# An antibody Fv against a Dialister replication initiator protein

The target is a replication initiator protein A domain protein from Dialister.

Target sequence: MGGKARKPFPPWQSSRKDDGFNMLSNTLTHSEAFRCLSGKQKSLYLLCMQQLRAVMNPRKIYPSVDQVCRDDTFFLTFSTACNDGLYKVKSESTFRRDMAKLQEVGLIRCISNGKNRRIKSVYQMSSGWQAYKLENTLAK

Starting Fv, numbered sequentially along each chain: VH: QVQLVQSGAEVKKPGASVKVSCKASGYPFKALPIHWVRQAPGQGLEWMGYINPETGSTKYNEKFKGKATMTSDTSASTAYMELSSLRSDDTAVYYCARGAISNNALDYWGQGTTVTVSS VL: DIVMTQSPSTLSASVGDRVTITCKASQSVDYYLAWYQQKPGKAPKLLISDATKLASGVPSRFSGSGSGTEFTLTISSLQPDDFATYFCQQSDGELSTFGQGTKLEIK

Backbone model:
């Protein structure tokens, strides 16, 4: 009984009263890390956020790795990104390059590499973007 | 100018404990993990674990569970590692190091803290 | 547990030589492999991350190659400053392991 009811979503934000959401702070969206991303890479970051599991939804069927039960971890396969409509089925190399870019700027990190073990890789949301500085691509 | 500055050398007797500090500067301390690495005399490098200063979450090399305790004080931009129940084979140099932005490589290191355990 | 095995354990070489140090993982670490240089009494210094990515300020005579289980650090023309001990580190996921080290000695 001690909790406060959540404010309703404004009509332009949700068609449901109990809908899920992901926060996207101004310091993140205005950061050098986020601003250096392409439009597609920004959309990929949003898709990563959508893969985060709400702590109140334990019905997911995942490998028995405790990492996937944390509120800052997720899987994202190429197949999922294609089903979302963000990537075409022949664009796997582009998807992998874009995922690598999100890691490069410190928005996500891989915490369990499953590629060569025939299991899903586990990713974690990262605060490393706060330390990222846009660098010259030319040698000094 | 990222810099990690560790506390000074310690001489301890067996059974005592020691707490090594690692003060970070030149970057947002909470943004990146701090790792601890041991080097016994004449030996190689041995990864001990890390702490995420944002959440306080830790991961330990199994060998050091129960021996090492990693903490941080974000207001002081300082990470700590405490070693308990010291033995002579805990004599080593202990390094702190920062995790890189994009991966788990260790891009900046402290100068090291020598802990000597002798009777 | 991923075991990282370096070879050789000790390497004698002269200034100007091309030297190669190998690191072998007991199971695949993809490209999540770093190389460090350590001089006596000093902290290690990151040379290479992600198997091939040269760290800031590291001379271009250093290069890394490999993926999966076998990785190589190459110094194309050895300089006096390069006599040191070199370590590889697998950094795949939440656990990390160092190789035992390779001591690079003069002549």
């Amino acid at each position: 009984m001690g909790g406060k009811a959540r404010k309703p979503f404004p009509p332009w934000q949700s068609s449901r009263k109990d809908d899920g959401f992901n926060m996207l702070s101004n310091t993140l969206t205005h950061s050098e890390a986020f601003r250096c991303l392409s439009g597609k890479q920004k959309s990929l970051y949003l898709l990563c956020m959508q893969q985060l599991r709400a702590v109140m939804n334990p019905r997911k069927i995942y490998p028995s790795v405790d990492q996937v039960c944390r509120d800052d971890t997720f899987f994202l396969t190429f197949s999922t990104a294609c089903n979302d409509g963000l990537y075409k089925v022949k664009s796997e190399s582009t998807f992998r390059r874009d995922m690598a870019k999100l890691q490069e700027v410190g928005l996500i990190r891989c915490i369990s590499n499953g590629k060569n073990r025939r299991i899903k890789s586990v990713y974690q949301m990262s605060s490393g973007w706060q330390a990222y500085k846009l660098e010259n691509t030319l040698a000094k | 100018q990222v810099q990690l500055v560790q506390s000074g050398a310690e001489v301890k007797k067996p059974g005592a404990s020691v707490k090594v500090s690692c003060k970070a500067s030149g970057y947002p301390f909470k943004a990146l993990p701090i790792h601890w690495v041991r080097q016994a005399p004449g030996q190689g490098l041995e990864w001990m674990g890390y702490i995420n200063p944002e959440t306080g979450s830790t991961k330990y090399n199994e060998k050091f569970k129960g021996k090492a305790t990693m903490t941080s004080d974000t207001s002081a931009s300082t990470a700590y590692m405490e070693l308990s129940s010291l033995r002579s084979d805990d004599t080593a140099v202990y390094y702190c190091a920062r995790g890189a932005i994009s991966n788990n490589a260790l891009d900046y290191w402290g100068q090291g803290t020598t802990v000597t355990v002798s009777s | 547990d991923i075991v990282m095995t370096q070879s050789p354990s000790t390497l004698s070489a002269s200034v100007g030589d091309r030297v190669t140090i190998t690191c072998k993982a007991s199971q695949s670490v993809d490209y999540y492999l770093a190389w460090y240089q350590q001089k006596p009494g000093k902290a290690p210094k990151l040379l290479i991350s992600d198997a091939t990515k040269l760290a800031s300020g590291v001379p271009s005579r250093f290069s890394g190659s490999g993926s999966g289980t076998e990785f190589t650090l190459t110094i194309s023309s050895l300089q006096p400053d390069d006599f040191a001990t070199y370590f590889c580190q697998q950094s795949d996921g939440e656990l990390s392991t160092f190789g035992q080290g390779t001591k690079l000695e003069i002549k």

Every structure and binding effect here is computed rather than measured.

## CDR-H1, CDR-H3 and the light-chain loops

Heavy Lys30 grazes target Ser127, while light Tyr32 rests against target Asn113. Which way, if any, does heavy Lys30Phe + light Tyr32Asn move binding? Sharply downward, in the prediction. The candidate has no reliable pose, so contacts cannot explain the drop. The starting design remains the parent, the best design so far.

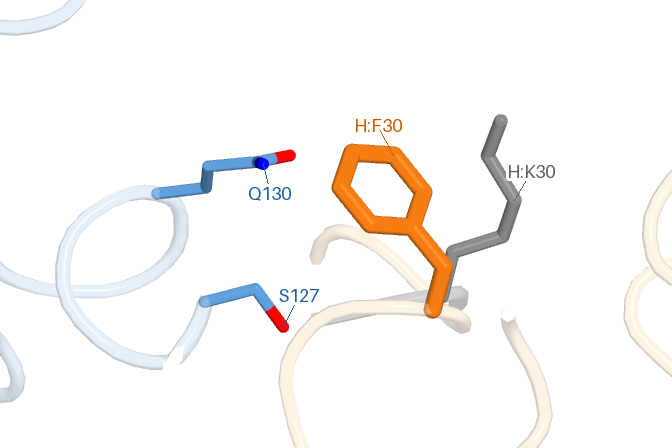
Heavy Lys30Phe is overlaid on the parent's pose, with the old side chain gray, the new one orange, and target Ser127 and Gln130 blue. Dashes in these pictures mark polar contacts in a single prediction; some don't hold up in repeat predictions, and the text doesn't count them.

Heavy Pro28 sits against target Gln130 and Ala131, both helical, and light Asp92 against target Asn113. How does heavy Pro28Glu + light Asp92Lys stack up against the parent? Its predicted binding is far behind. No dependable complex emerges to show whether the altered charges or the lost proline matter more.

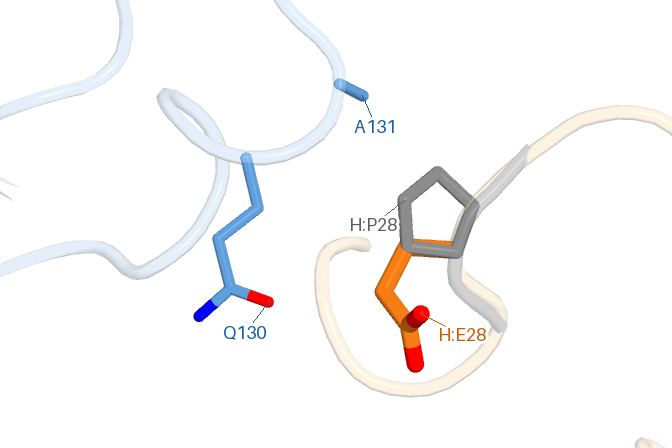
Heavy Pro28Glu is overlaid on the parent's pose beside target Gln130 and Ala131.

In CDR-H3, heavy Ile101 touches target Ala131 and Tyr132, and heavy Ser102 meets target Glu104. How does heavy Ile101Met + heavy Ser102Asn compare with the parent in affinity? It is predicted to fall far short. Longer side chains may fit poorly here, but the pose is too uncertain to tell.

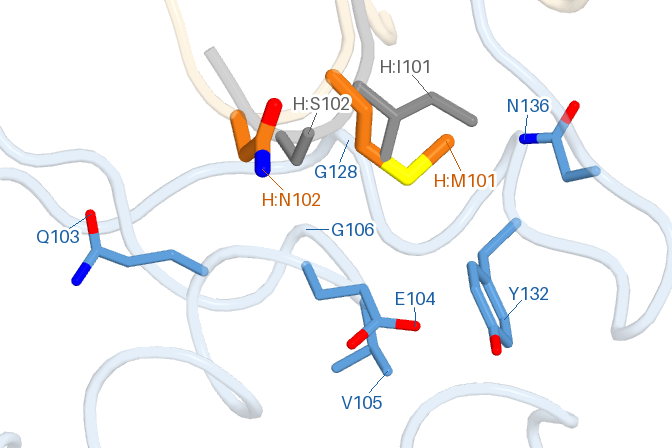
Heavy Ile101Met + heavy Ser102Asn appears with target residues including Glu104 and Tyr132.

Heavy Pro33 has no steady target contact, whereas heavy Pro28 leans on target Gln130 and Ala131. Does heavy Pro28Leu + heavy Pro33Gly disrupt association? Yes, severely, according to the model, which cannot place the candidate with confidence. Proline restricts the backbone and glycine frees it, so the pair may loosen CDR-H1.

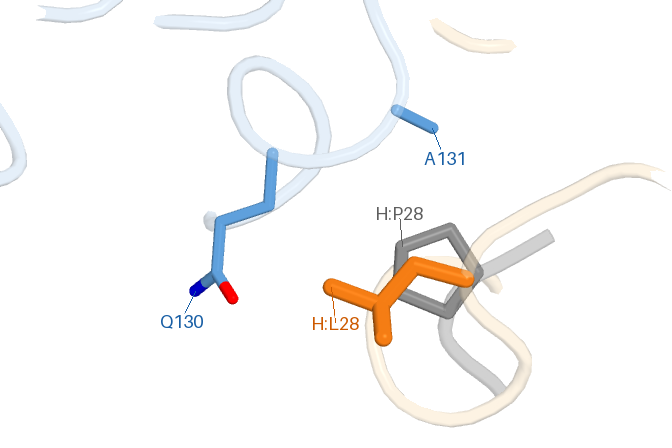
Heavy Pro28Leu is shown beside target Gln130 and Ala131.

Light Glu94 hydrogen-bonds to target Gln67 and, backbone to backbone, to target Ile111. Heavy Ile101 lies against target Ala131 and Tyr132. Where does heavy Ile101Val + light Glu94Gly rank? About level with the parent in predicted binding, so it is not kept.

Valine preserves isoleucine's contacts, and glycine keeps the backbone bond while losing the one to target Gln67. That bond may be dispensable, or offset by new ones from heavy Ser102 and light Asp92 to the target backbone.

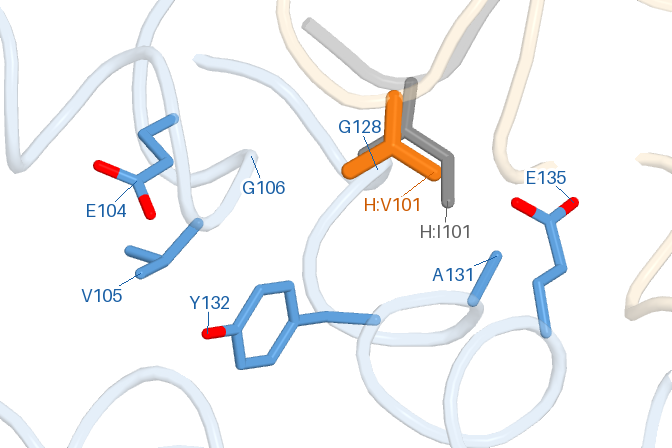
Heavy Ile101Val is shown among target residues including Ala131 and Tyr132.

## Around the target's strand and helices

Light Tyr32 and light Asp92 both contact target Asn113, just past a strand. Does light Tyr32Leu + light Asp92Leu clear the bar set by the parent? Yes, it surpasses it in predicted binding and becomes the new parent.

Both leucines settle against target Ser112 on the strand, while light Asp30 and Tyr31 take over at target Asn113. Heavy Asn104 gains a hydrogen bond to the backbone of target Cys110, and light Glu94 loses its bond to target Gln67. Nonpolar packing along the strand plausibly helps, though neither leucine can be credited alone.

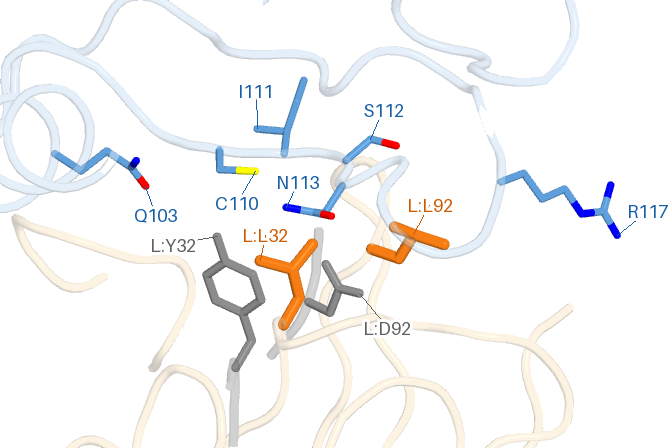
Light Tyr32Leu + light Asp92Leu appears near target Ile111, Ser112 and Asn113.

Heavy Leu32 rests on target Gly128, and heavy Asn104 now bonds to the backbone of target Cys110. In what direction, if any, does heavy Leu32Phe + heavy Asn104Thr shift binding? Steeply downward, as modelled, with no trustworthy pose. Threonine may be too short to keep the bond, or the ring may fit the helix poorly.

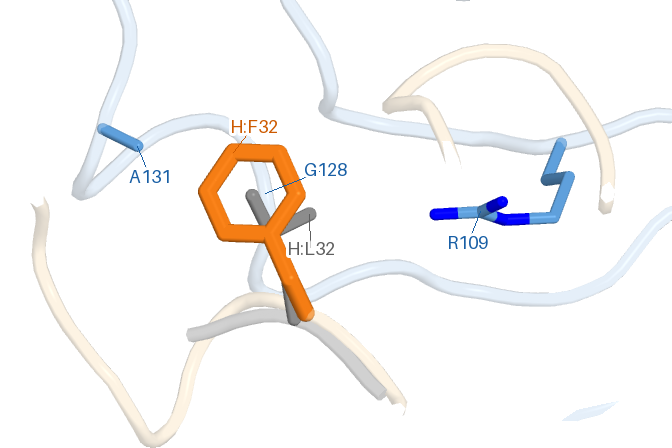
Heavy Leu32Phe is overlaid on the parent's pose near target Arg109, Gly128 and Ala131.

In this parent, heavy Pro28 contacts target Ala131, and light Ser91 only brushes target Ile111. How does heavy Pro28Thr + light Ser91Asn measure up? It trails the parent in computed binding.

Threonine hydrogen-bonds to the backbone of target Gln130, while asparagine still hardly reaches Ile111. Light Leu32 loses its packing against target Ser112, as does light Glu94 against target Ile111, which may outweigh the new bond.

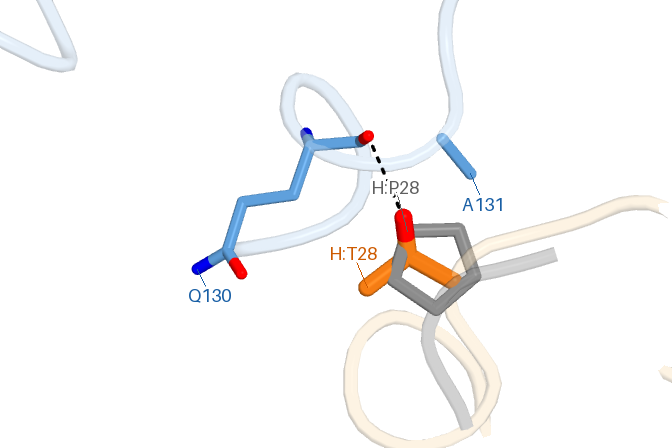
Heavy Pro28Thr is shown with target Gln130 and Ala131.

## CDR-L3 and the heavy-chain contacts

Heavy Ser102 touches target Glu104, while light Glu94 now forms a salt bridge with target Arg70 and lies against target Ile111. How does the affinity of heavy Ser102Tyr + light Glu94Gln compare with the parent's? It is expected to fall short by a wide margin.

Tyrosine adds contact with target Gln103, and glutamine trades the salt bridge for a hydrogen bond to target Gln124. Heavy Ala31 loses its backbone bond to target Gly128, perhaps a sign that the heavy chain has shifted.

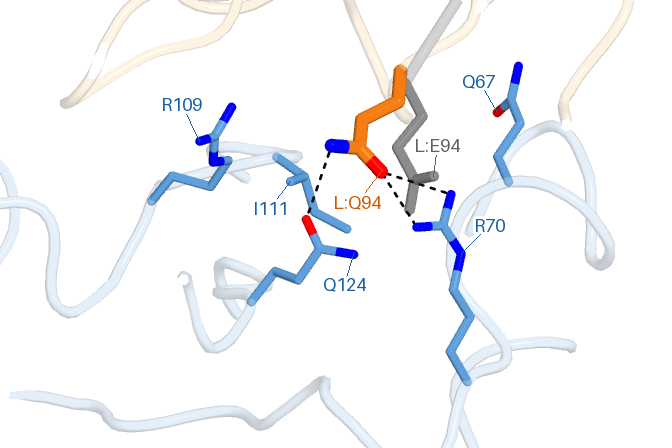
Light Glu94Gln appears with target residues including Arg70, Ile111 and Gln124.

Light Gly93 bonds backbone to backbone with target Ile111, next to light Glu94 and its bridge to target Arg70. Does light Gly93Leu + light Glu94Leu disrupt association? No, it is predicted to promote it, and this candidate becomes the parent.

Light Leu93 keeps the backbone bond and adds packing against target Val65, Val68, Ile111 and Ser112. Light Leu94 also touches Ile111, and light Leu32 moves there from Ser112. Covering this largely hydrophobic patch probably repays the lost bridge, perhaps helped by a new one between light Asp30 and target Arg117.

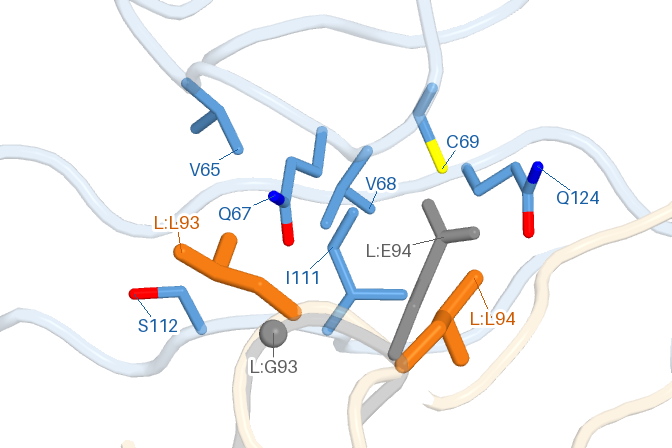
Light Gly93Leu + light Glu94Leu is shown near target Val65, Val68, Ile111 and Ser112.

Heavy Leu32 still sits on target Gly128, and light Tyr31 on target Asn113. How should heavy Leu32Phe + light Tyr31Asn be ranked? Below the parent in predicted binding.

Phenylalanine extends to target Ala131, and asparagine only skims Asn113. Heavy Ala31 loses its backbone hydrogen bonds to target Ser127 and Gly128, suggesting that the extra packing comes at the expense of backbone alignment.

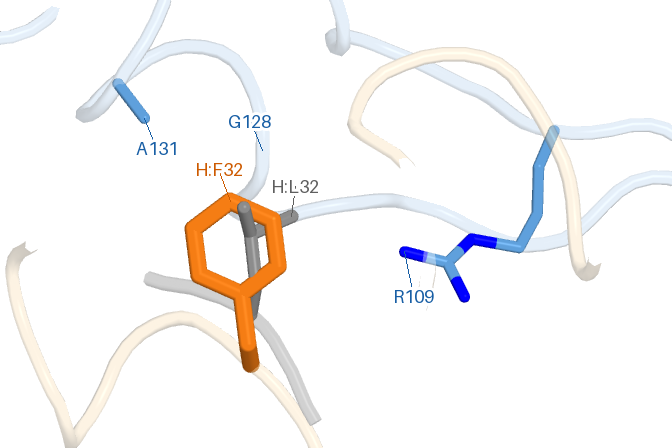
Heavy Leu32Phe appears beside target Arg109, Gly128 and Ala131.

Light Leu93 covers the patch around target Val65 and Ile111, while heavy Leu32 meets target Gly128. Is heavy Leu32Met + light Leu93Tyr at least as good as the parent? No, its modelled binding falls short.

Tyrosine keeps the backbone bond, hydrogen-bonds to target Ser112 and reaches target Pro58, Tyr62 and Val122, but leaves Val65 and Val68. Methionine scarcely meets target Gly128, to which heavy Ala31 again loses its bond. Either site could be responsible.

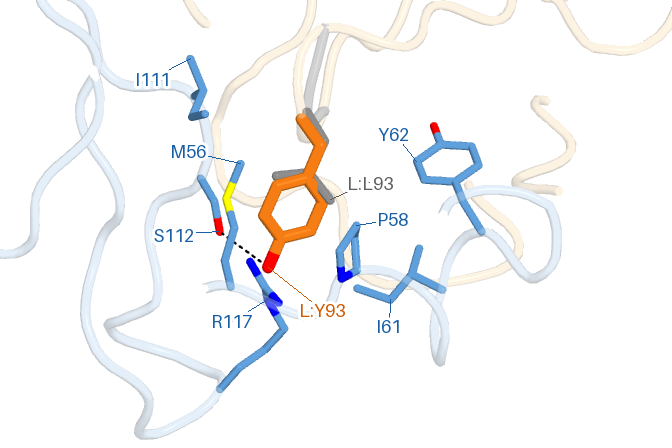
Light Leu93Tyr is shown among target residues including Pro58, Tyr62 and Ser112.

Heavy Glu54, in CDR-H2, grazes target Gln130, and light Tyr31 leans on target Asn113. Which way, if any, does heavy Glu54Gln + light Tyr31Asn move binding? Predicted binding stays about where it is, and the parent stands.

Both new side chains make only glancing contact. Since light Tyr31Asn is tolerated here, heavy Leu32Phe looks the likelier cause of the loss when those two are paired.

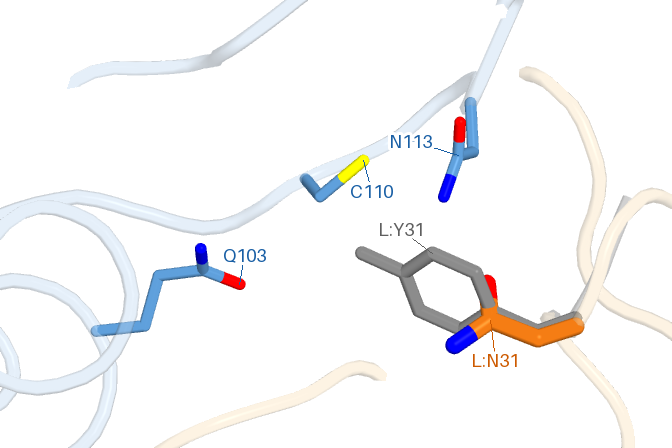
Light Tyr31Asn appears with target Gln103, Cys110 and Asn113.

Heavy Ile101 touches target Ala131, and light Leu93 contacts target Val65, Val68, Ile111 and Ser112. How does heavy Ile101Val + light Leu93Phe stack up? Roughly level in computed binding, so the parent is retained.

Valine meets target Ala131 and Tyr132. Phenylalanine gives up target Val68 but adds Tyr62 and Val122, apparently a comparable way to cover the patch.

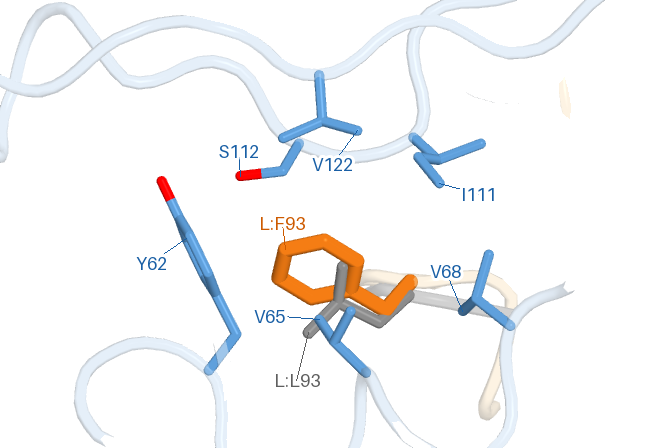
Light Leu93Phe is shown near target Tyr62, Val65, Ile111 and Val122.

Heavy Ser102 rests against target Glu104, and light Leu94 against target Ile111. How does heavy Ser102Asn + light Leu94Phe compare in affinity? It is predicted to fall short of the parent.

Asparagine keeps the Glu104 contact, and phenylalanine adds target Thr73 and Gln124, so the contacts do not explain the decline.

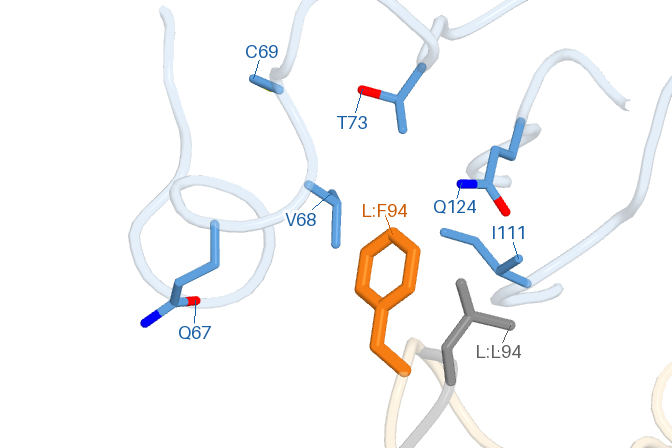
Light Leu94Phe appears with target residues including Thr73, Ile111 and Gln124.

## The whole interface

The best design carries light Tyr32Leu + Asp92Leu + Gly93Leu + Glu94Leu, with the heavy chain unchanged. It is predicted to bind far better than the start, with moderate confidence in the modelled interface.

Final Fv: VH: QVQLVQSGAEVKKPGASVKVSCKASGYPFKALPIHWVRQAPGQGLEWMGYINPETGSTKYNEKFKGKATMTSDTSASTAYMELSSLRSDDTAVYYCARGAISNNALDYWGQGTTVTVSS VL: DIVMTQSPSTLSASVGDRVTITCKASQSVDYLLAWYQQKPGKAPKLLISDATKLASGVPSRFSGSGSGTEFTLTISSLQPDDFATYFCQQSLLLLSTFGQGTKLEIK

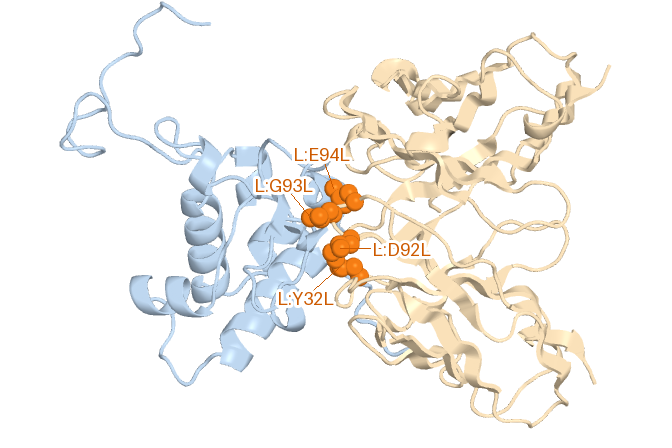
The final complex shows the target in pale blue and the binder in pale orange, with side chains that differ from the start as orange spheres.

The predictions favor a nonpolar light-chain surface over target Ile111 and Ser112, extending to Val65 and Val68. Leucines at light 32, 92, 93 and 94 supply it, and phenylalanine appears tolerated at 93. Around that packing, the preferred model bonds the backbone of light 93 to target Ile111 and pairs light Asp30 with target Arg117.

On the heavy chain, they favor Pro28 and Leu32 against the target's helical residues, isoleucine or valine at 101, a small serine at 102, and Asn104 for hydrogen bonds to target Arg109 and Cys110. Every candidate replacing heavy 28, 32 or 102 has weaker predicted binding, though always alongside another mutation. The predictions therefore argue against added bulk there, and against changes that cost heavy Ala31 its backbone bond to target Gly128.